Substitutions in an antibody Fv modelled against a DUF1858 domain

The target is a DUF1858 domain-containing protein from a Bacteroidota bacterium, and the sequence used here may be just one domain of it. The site combines helices and loops, with an exposed stretch of proline, leucine and tryptophan flanked by acidic side chains.

Target sequence: MNRPITAEMDLEDVASITPKAIRLLTERNIVCIACGTPLWKTVGEAIQDAGLDNVDVIVAEVNAELAAVE

Starting Fv: VH: EVQLQQPGPVLVKPGASVRMSCKASGYTFTNYDMNWVKQSHGKSLEWIGIIRPKDGKTKYNQKFKGKATLTVDTSSSTAYMELNSLTSEDSAVYYCTRIERSGYYYIGMAYWGQGTSVTVSS VL: DVVLTQTPLSLPVNIGDQASISCKSTKSLDHSGARTYFDWYLQKPGQSPQLLIYLVSNLASGVPDRFSGSGSGTDFTLKISRVEAEDLGVYYCFQASHEATFGSGTKLEIK

Co-folded model of the target and the binder:
């Protein structure tokens, strides 16, 4: 069972703990744009930086897909 | 209340190293990253780098790679910066600073230490 | 590297004047998304820098509403609608859309 993600998790931690979630985010065009910033961005920040306002919905969709994959 | 405590002025000789501290209080130290900023006399602010206390990962401004080393001691809630091979160009005030967030939303560097003045003199 | 150039370098004003500070970036700070990591800081004499405005236009906690920020792309502006004595100091723009850099600084001082 893949561990669910939250909007508050750093993407660095998601990549380590639930790496399949990075793929699911990337499929939604939610990619790391901040390679040069002083921040480790959160999941919520990355979703907003992709121009999407529905952070909680996207996190829920990713978590549902993580549970379906096993 | 969030506080970042830095030591007072230090005088050091060229070629030496200096390690300065930034003691954090008023929040869970491992939940927020620590930035370091240099302010030279008559010059603007320069971002040095950032350290993630939960695992010690760092990112550096390219200009400071090899000059600055960032570390943390999570048991004492303290961040450190070491500067090596000191020259007069390293004479500056050095700040530690922490980003504020509202939930997962960025706010900016809302918390600053008072700065440590380093003077490199023969 | 992204260079942030502020104009003017020195801004003498009388109390009550409107003040305007420009910050220009050598690279666009726009993301494809909704947020531009661009902030303004004030350093009062003898103090550490303090956050005034974050993400272009949002006032930090405790910052009076006579301060405002605007801009996009490469051009950003800080305005003070009515300067007060406590506003004196050096203003710095800052960007973290790329490797973080600060602007050159603008000293706000009384005539």
């Amino acid at each position: 069972m893949n561990r669910p993600i939250t909007a508050e998790m750093d993407l660095e931690d998601v990549a380590s703990i639930t790496p399949k979630a990075i793929r699911l985010l990337t499929e939604r065009n939610i990619v790391c744009i901040a390679c040069g910033t002083p921040l480790w961005k959160t999941v919520g920040e990355a979703i907003q930086d992709a121009g999407l306002d529905n952070v909680d919905v996207i996190v829920a969709e990713v978590n549902a897909e993580l549970a379906a994959v096993e | 209340e969030v506080q970042l405590q830095q030591p007072g002025p230090v005088l050091v000789k060229p070629g030496a190293s200096v390690r300065m501290s930034c003691k954090a209080s008023g929040y869970t130290f491992t939940n927020y990253d620590m930035n370091w900023v240099k302010q030279s006399h008559g010059k603007s602010l320069e971002w040095i780098g950032i350290i993630r206390p939960k695992d010690g990962k760092t990112k550096y401004n390219q200009k400071f790679k090899g000059k600055a080393t960032l570390t943390v001691d999570t048991s004492s809630s303290t961040a450190y910066m070491e500067l090596n091979s000191l020259t007069s160009e390293d004479s500056a005030v050095y700040y530690c600073t922490r980003i504020e967030r509202s939930g997962y939303y960025y706010i900016g560097m809302a918390y600053w230490g008072q700065g440590t003045s380093v003077t490199v003199s023969s | 590297d992204v260079v942030l150039t502020q104009t003017p370098l020195s801004l003498p004003v009388n109390i009550g004047d409107q003040a305007s500070i420009s910050c220009k970036s050598t690279k666009s700070l726009d993301h494809s998304g909704a947020r531009t990591y661009f902030d303004w800081y004030l350093q009062k004499p003898g103090q550490s820098p303090q956050l005034l405005i974050y993400l272009v236009s949002n006032l930090a906690s405790g910052v009076p509403d006579r301060f405002s920020g605007s801009g996009s792309g490469t051009d950003f502006t800080l305005k003070i609608s009515r300067v007060e004595a406590e506003d004196l100091g050096v203003y710095y723009c800052f960007q973290a859309s790329h490797e973080a850099t600060f602007g050159s600084g603008t000293k706000l001082e009384i005539k």

All structures and binding effects here are predictions, drawn from computer-built interfaces rather than from measurement. Numbering runs sequentially along each chain and follows no antibody scheme. Binder residues carry a VH or VL prefix, and those without one belong to the target. Each variant is compared with the parent sequence, meaning the best design up to that point.

In the starting model, CDR-H2 surrounds W40 and reaches D10, E12 and D13 with its basic side chains. CDR-H3 runs from L39 to the helix bearing E45 and Q48, CDR-L1 meets D49, and the framework residue VH W47 rests against P38.

The first variant, VL A100P in CDR-L3, leaves the modelled interface essentially unchanged. The alanine only grazes P38, whereas the proline ring sits against both P38 and L39, a reasonable match of nonpolar surfaces. However, VH Y106 loses its contact with L39, and the salt bridge to E12 passes from VH K57 to VH K59. The new contacts may simply offset the old ones, and the starting sequence remains the parent.

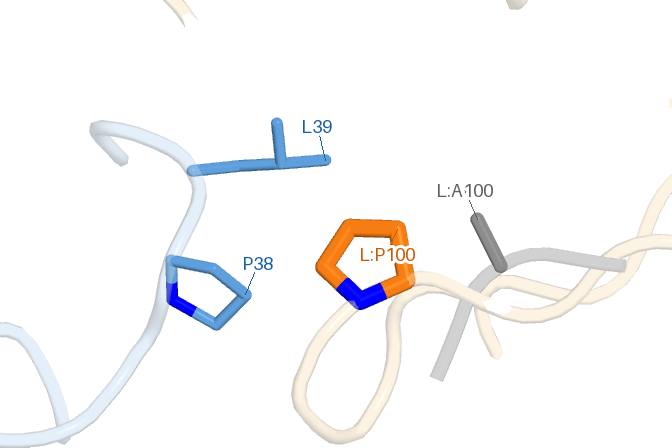
VL A100P beside P38 and L39, with the old side chain in gray, the new one in orange and target residues in blue. These views use one predicted model apiece and draw its polar contacts as dashes; a bond that most other predictions lack is treated as absent in the text.

Combining VH R101K, VH Y105T and VL A34K gives a predicted gain. In CDR-H3, VH K101 keeps the arginine's salt bridge to E45 and also lies against that side chain, while the small hydroxyl-bearing VH T105 hydrogen bonds to Q48, which the tyrosine merely leaned on. In CDR-L1, VL K34 makes only glancing contact with D49, much as the alanine did, though it adds positive charge near an acidic surface. Better polar pairing along this helix is a plausible explanation, but the credit cannot be divided among the substitutions. All three go forward as the new parent sequence.

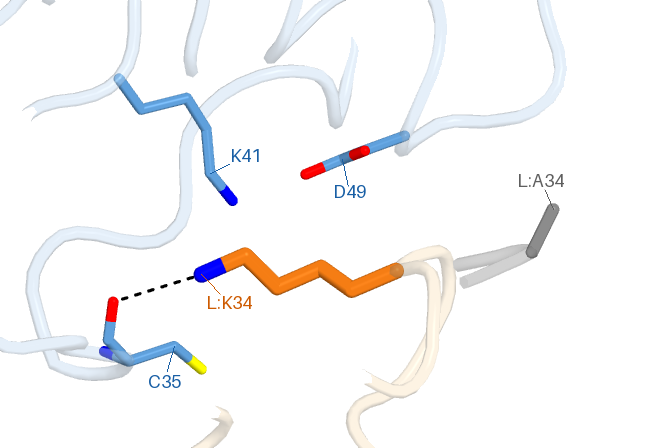
VL A34K with C35, K41 and D49, the old binder laid onto the new pose.

With VH Y106F, the modelled interface deteriorates. This CDR-H3 tyrosine lies against L39, and the phenylalanine keeps that contact while also reaching K41 and E45. At the same time, VH K101 loses its hold on E45, salt bridge included, and VH K57 comes away from W40. Removing the hydroxyl may let the ring settle where it disturbs the charge pair, a cost that the extra contacts apparently do not repay. The tyrosine stays.

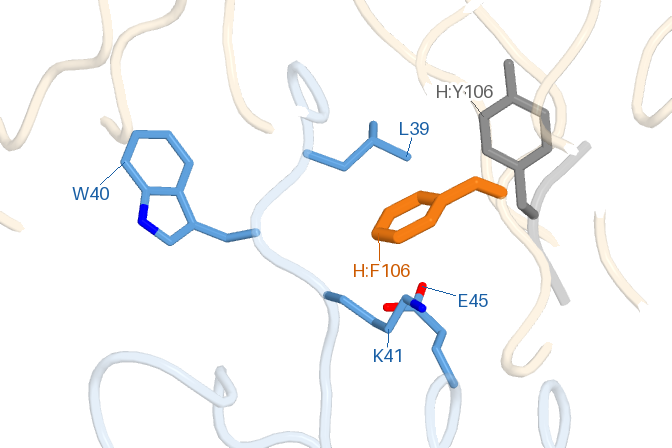
VH Y106F among L39, W40, K41 and E45.

VH K57L, in CDR-H2, is a poorer predicted binder than the parent sequence. The lysine does two jobs in this model, laying its aliphatic chain against W40 and pairing its amino group with E12. Leucine still covers the tryptophan but has nothing to offer the glutamate. The missing charge is the likely cause, and the substitution is dropped.

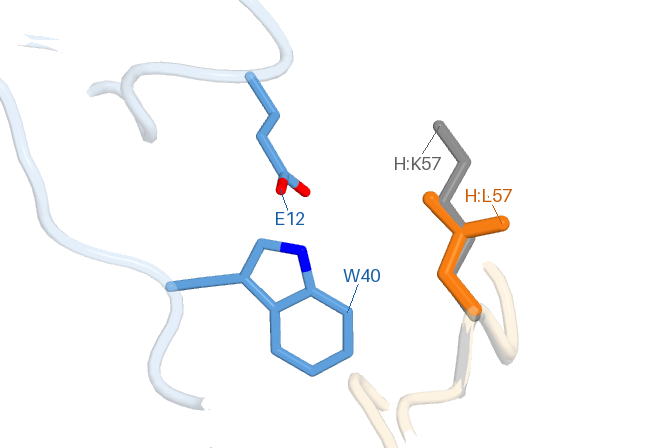
VH K57L near E12 and W40.

The variant carrying VH K59N, VH I99L and VL E99L shows a predicted loss. The long VH K59 spans P38 and W40, whereas asparagine reaches only W40. VH L99 makes much less of L39 than the isoleucine does, and VL position 99 remains at the fringe of P38 as either glutamate or leucine. The salt bridge from VH K54 to D10 and the hydrogen bond from VH Y104 to E8 also disappear. Thinner coverage of the nonpolar loop may contribute, though no single substitution can be blamed, and none is kept.

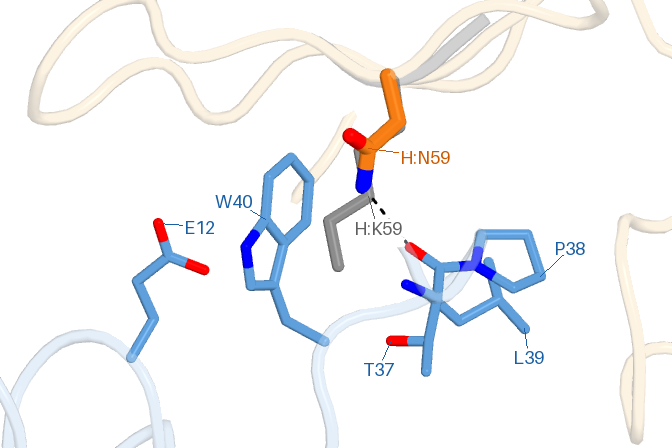
VH K59N with E12 and the stretch from T37 to W40.

When VL A100P is made on the current parent sequence, the modelled interface improves. Once again the proline turns a marginal contact with P38 into a snug fit against P38 and L39. VL E99 now settles against P38 too, and VH K59 gains a salt bridge to E12, while VH I99 and VH Y106 give up their packing with L39. Proline restricts the backbone and may help hold CDR-L3 against the target's loop. Its own contacts are the same as when it made no difference, so they do not explain the changed outcome, which seems to depend on the background. VL P100 joins the parent sequence.

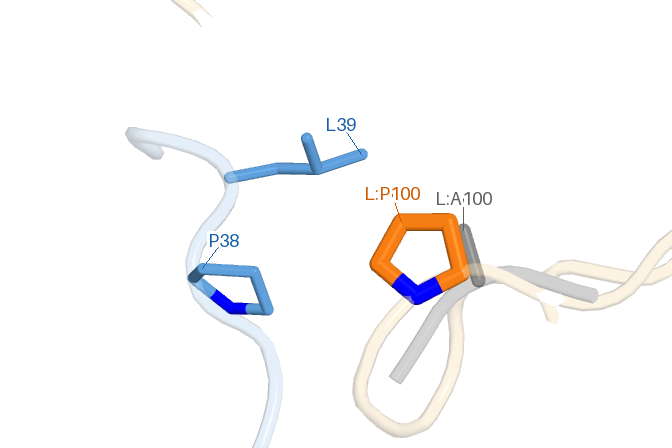
VL A100P alongside P38 and L39.

VH Y104T brings a large predicted loss. This CDR-H3 tyrosine fits against A7, G44, E45, Q48 and V55, and forms a hydrogen bond to E8, so it ties an early loop of the target to its helical surface. Threonine retains only A7 and G44. It has a hydroxyl too, but probably lacks the reach and the broad flat face needed to span this space. The parent sequence stands.

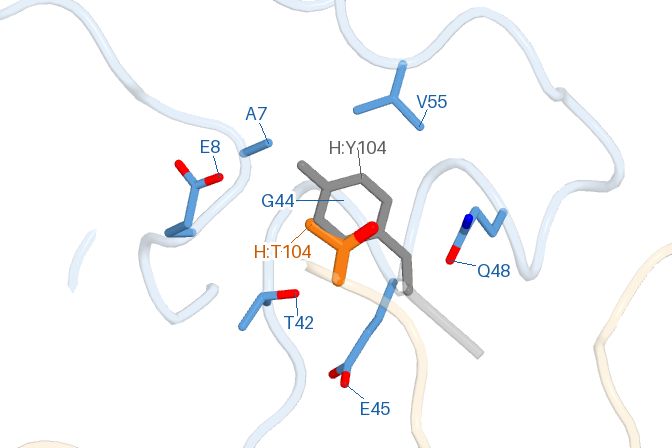
VH Y104T among A7, E8, T42, G44, E45, Q48 and V55.

Making VH D33V in CDR-H1 yields a poorer predicted binder. The aspartate hardly meets W40, while valine makes a proper nonpolar contact with it, and VH I99 regains L39. Yet VH K59 and VL E99 stop resting against P38, and VL P100 loses L39. The closer fit at the tryptophan seems to be paid for along the rest of the loop, so the aspartate is retained.

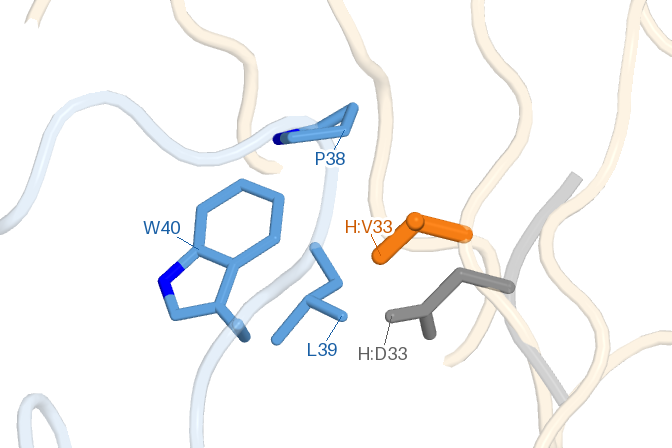
VH D33V with P38, L39 and W40.

Together, VH K54N, VH Y104H and VL A96N make the modelled interface deteriorate sharply. VH K54 forms salt bridges with D10 and D13, whereas the neutral asparagine finds no stable partner. VH H104 touches the same surface as the tyrosine but lacks the hydrogen bond to E8. In CDR-L3, VL N96 lies against P38, and the alanine's backbone hydrogen bond to T37 is gone, as are the contacts of VH W47 and VH K59 with P38. Each substitution removes a polar link, so this result cannot tell us how histidine would fare alone. The set is discarded.

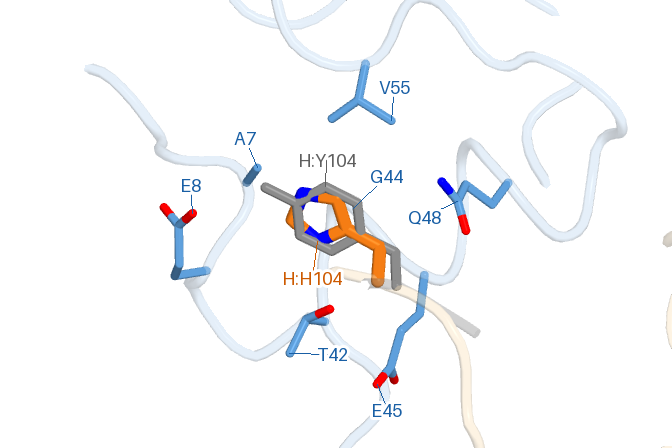
VH Y104H with A7, E8, T42, G44, E45, Q48 and V55.

A large predicted loss follows from VH I99V, VH Y104I and VL R35S. The variant cannot be placed reliably on the target, so there are no new contacts to interpret. In the parent sequence, VH I99 only brushes L39, VH Y104 makes its broad contact and its bond to E8, and VL R35 both lies against D49 and forms a salt bridge with it. Giving up the aromatic ring and that positive charge together could account for the result, but their shares are unknown. None of these substitutions goes forward.

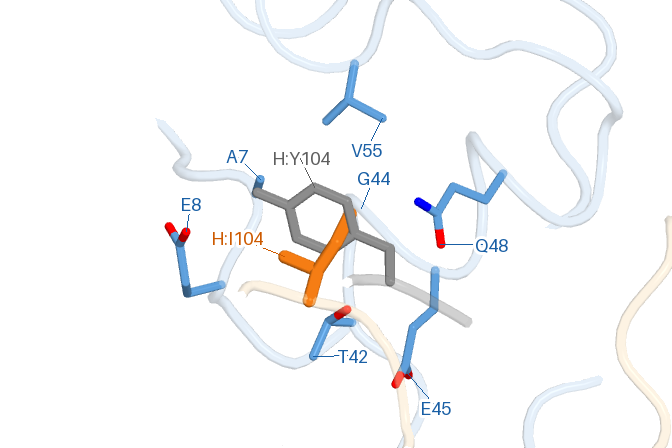
VH Y104I shown with A7, E8, T42, G44, E45, Q48 and V55.

VL K34L, VL S97H and VL P100V, made together, produce no appreciable predicted change. In the current parent model, VL K34 hydrogen bonds to the backbone of N29 and I30, and leucine exchanges these bonds for a nonpolar contact with V31. VL S97 just skirts G36 and T37, whereas the histidine forms a main-chain hydrogen bond with T37. VL V100 covers P38 and L39 as proline does, although VL E99 slips off P38. The substitutions may each be tolerated or may cancel out, and the parent sequence is kept.

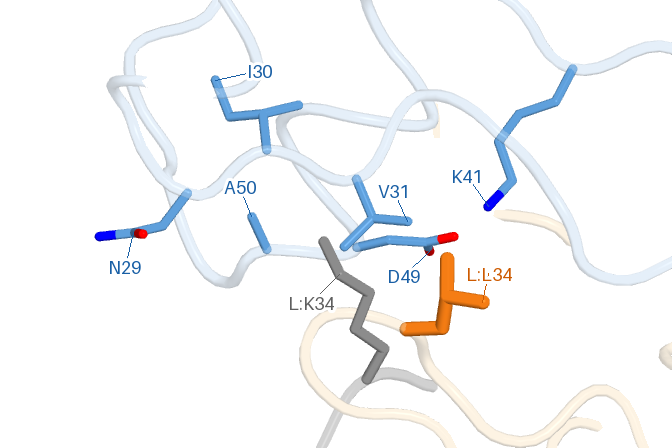
VL K34L with N29, I30, V31, K41, D49 and A50.

VH Y104D is a far poorer predicted binder, and no trustworthy bound arrangement emerges for it. Aspartate is too short to be expected to cover the tyrosine's footprint from A7 to V55, and it would bring a negative charge near E8 and E45. Repulsion may add to the damage, but the large loss with neutral threonine suggests that removing the tyrosine's contacts is already enough. The parent sequence is unchanged.

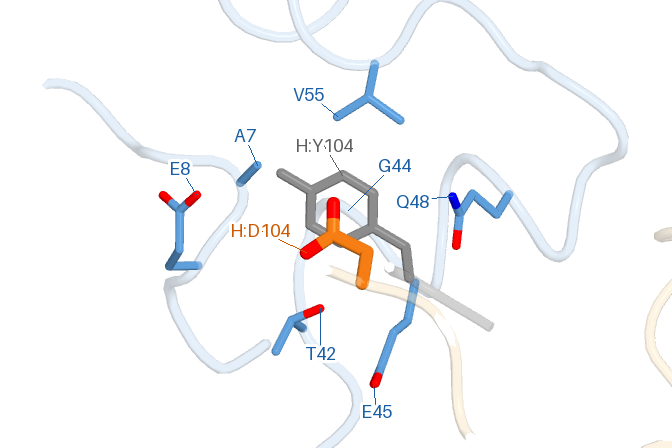
VH Y104D shown with A7, E8, T42, G44, E45, Q48 and V55.

The CDR-H2 substitution VH I50D results in a predicted loss. Isoleucine presses against the W40 ring, while aspartate hydrogen bonds to it instead. Around it, VH W47 loses P38, VH K54 loses its salt bridge to D10, and the hydrogen bond of VH K59 shifts from the backbone of P38 to that of T37. A carboxylate is costly to strip of water, and the new bond probably cannot make up for that and for the lost nonpolar contact. Isoleucine remains.

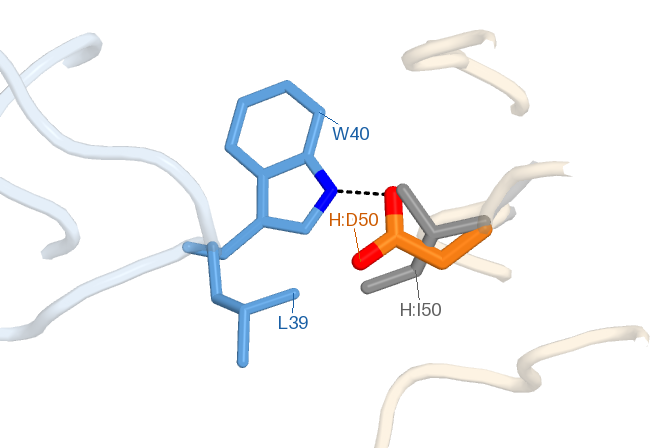
VH I50D next to L39 and W40.

On its own, VL K34L leaves predicted binding about where it was. The lysine's hydrogen bonds to the backbone of N29 and I30 vanish, and the leucine now rests against D49 rather than V31. Such shifting contacts suggest an accommodating position at the edge of the site, where the positive charge is not essential. With nothing gained, the parent sequence keeps its lysine.

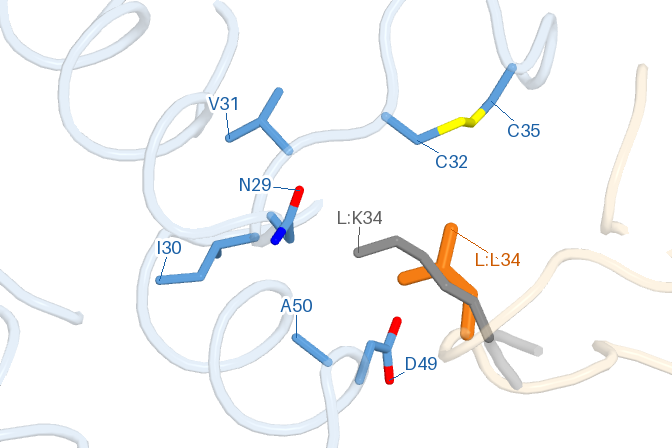
VL K34L with N29, I30, V31, C32, C35, D49 and A50.

With VH Y104G, the modelled interface deteriorates markedly. Glycine makes main-chain hydrogen bonds to T42 and E45, but the tyrosine's whole side-chain footprint and its bond to E8 are gone, and VH K59 loses its salt bridge to E12. The loop stays in touch with the target, yet backbone bonds appear to be a poor replacement for filling this space. The substitution is not adopted.

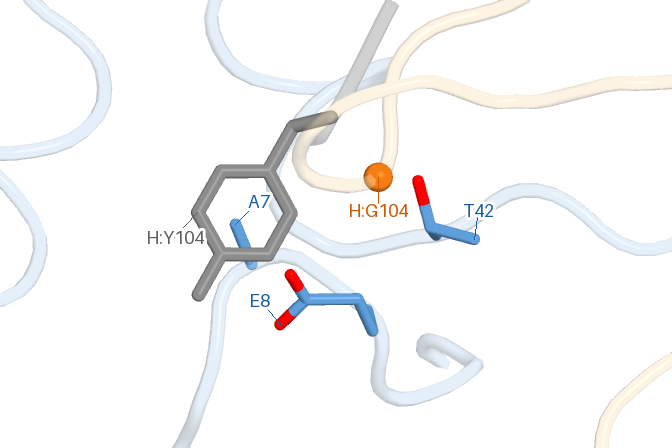
VH Y104G with A7, E8 and T42, the old binder laid onto the new pose.

The best design overall carries VH R101K, VH Y105T, VL A34K and VL A100P. It is a much better predicted binder than the starting Fv, although confidence in its modelled interface is only moderate.

Final Fv: VH: EVQLQQPGPVLVKPGASVRMSCKASGYTFTNYDMNWVKQSHGKSLEWIGIIRPKDGKTKYNQKFKGKATLTVDTSSSTAYMELNSLTSEDSAVYYCTRIEKSGYTYIGMAYWGQGTSVTVSS VL: DVVLTQTPLSLPVNIGDQASISCKSTKSLDHSGKRTYFDWYLQKPGQSPQLLIYLVSNLASGVPDRFSGSGSGTDFTLKISRVEAEDLGVYYCFQASHEPTFGSGTKLEIK

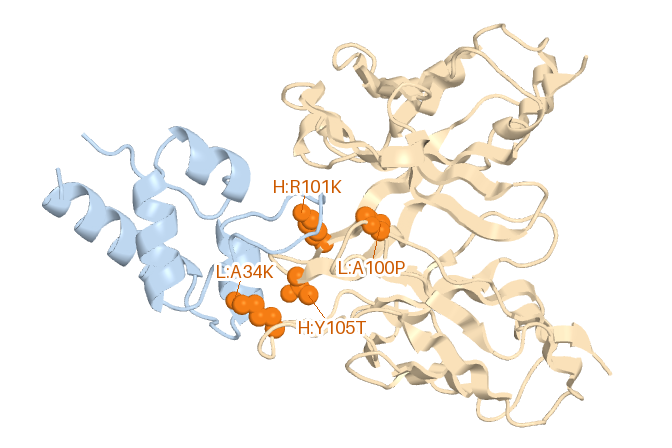
The whole final complex, with the target in pale blue, the binder in pale orange and the side chains that differ from the start as orange spheres.

The predictions favor, most clearly, a tyrosine at VH 104, with its ring spanning A7, G44, E45, Q48 and V55 and a hydrogen bond reaching E8. Threonine, aspartate and glycine each bring a large predicted loss there, and histidine and isoleucine appear only in combinations that fare badly too. Over P38, L39 and W40, the models prefer nonpolar cover from VH W47, VH I50, the aliphatic parts of VH K57 and VH K59, and VL P100, whose benefit depends on the background.

Around that centre, the favored design meets acidic residues with long basic side chains: VH R52 and VH K54 for D10 and D13, VH K59 for E12, VH K101 for E45 and VL R35 for D49. VH T105 and VL Y37 add hydrogen bonds to Q48 and D49, although none of these pairings is tested in isolation. VL 34 is more forgiving and takes lysine or leucine. The predictions argue against shrinking VH 104, placing an acid at VH 50, exchanging VH K57 for an uncharged leucine, and adding nonpolar contact, as with VH D33V or VH Y106F, where it comes at the expense of neighbouring interactions.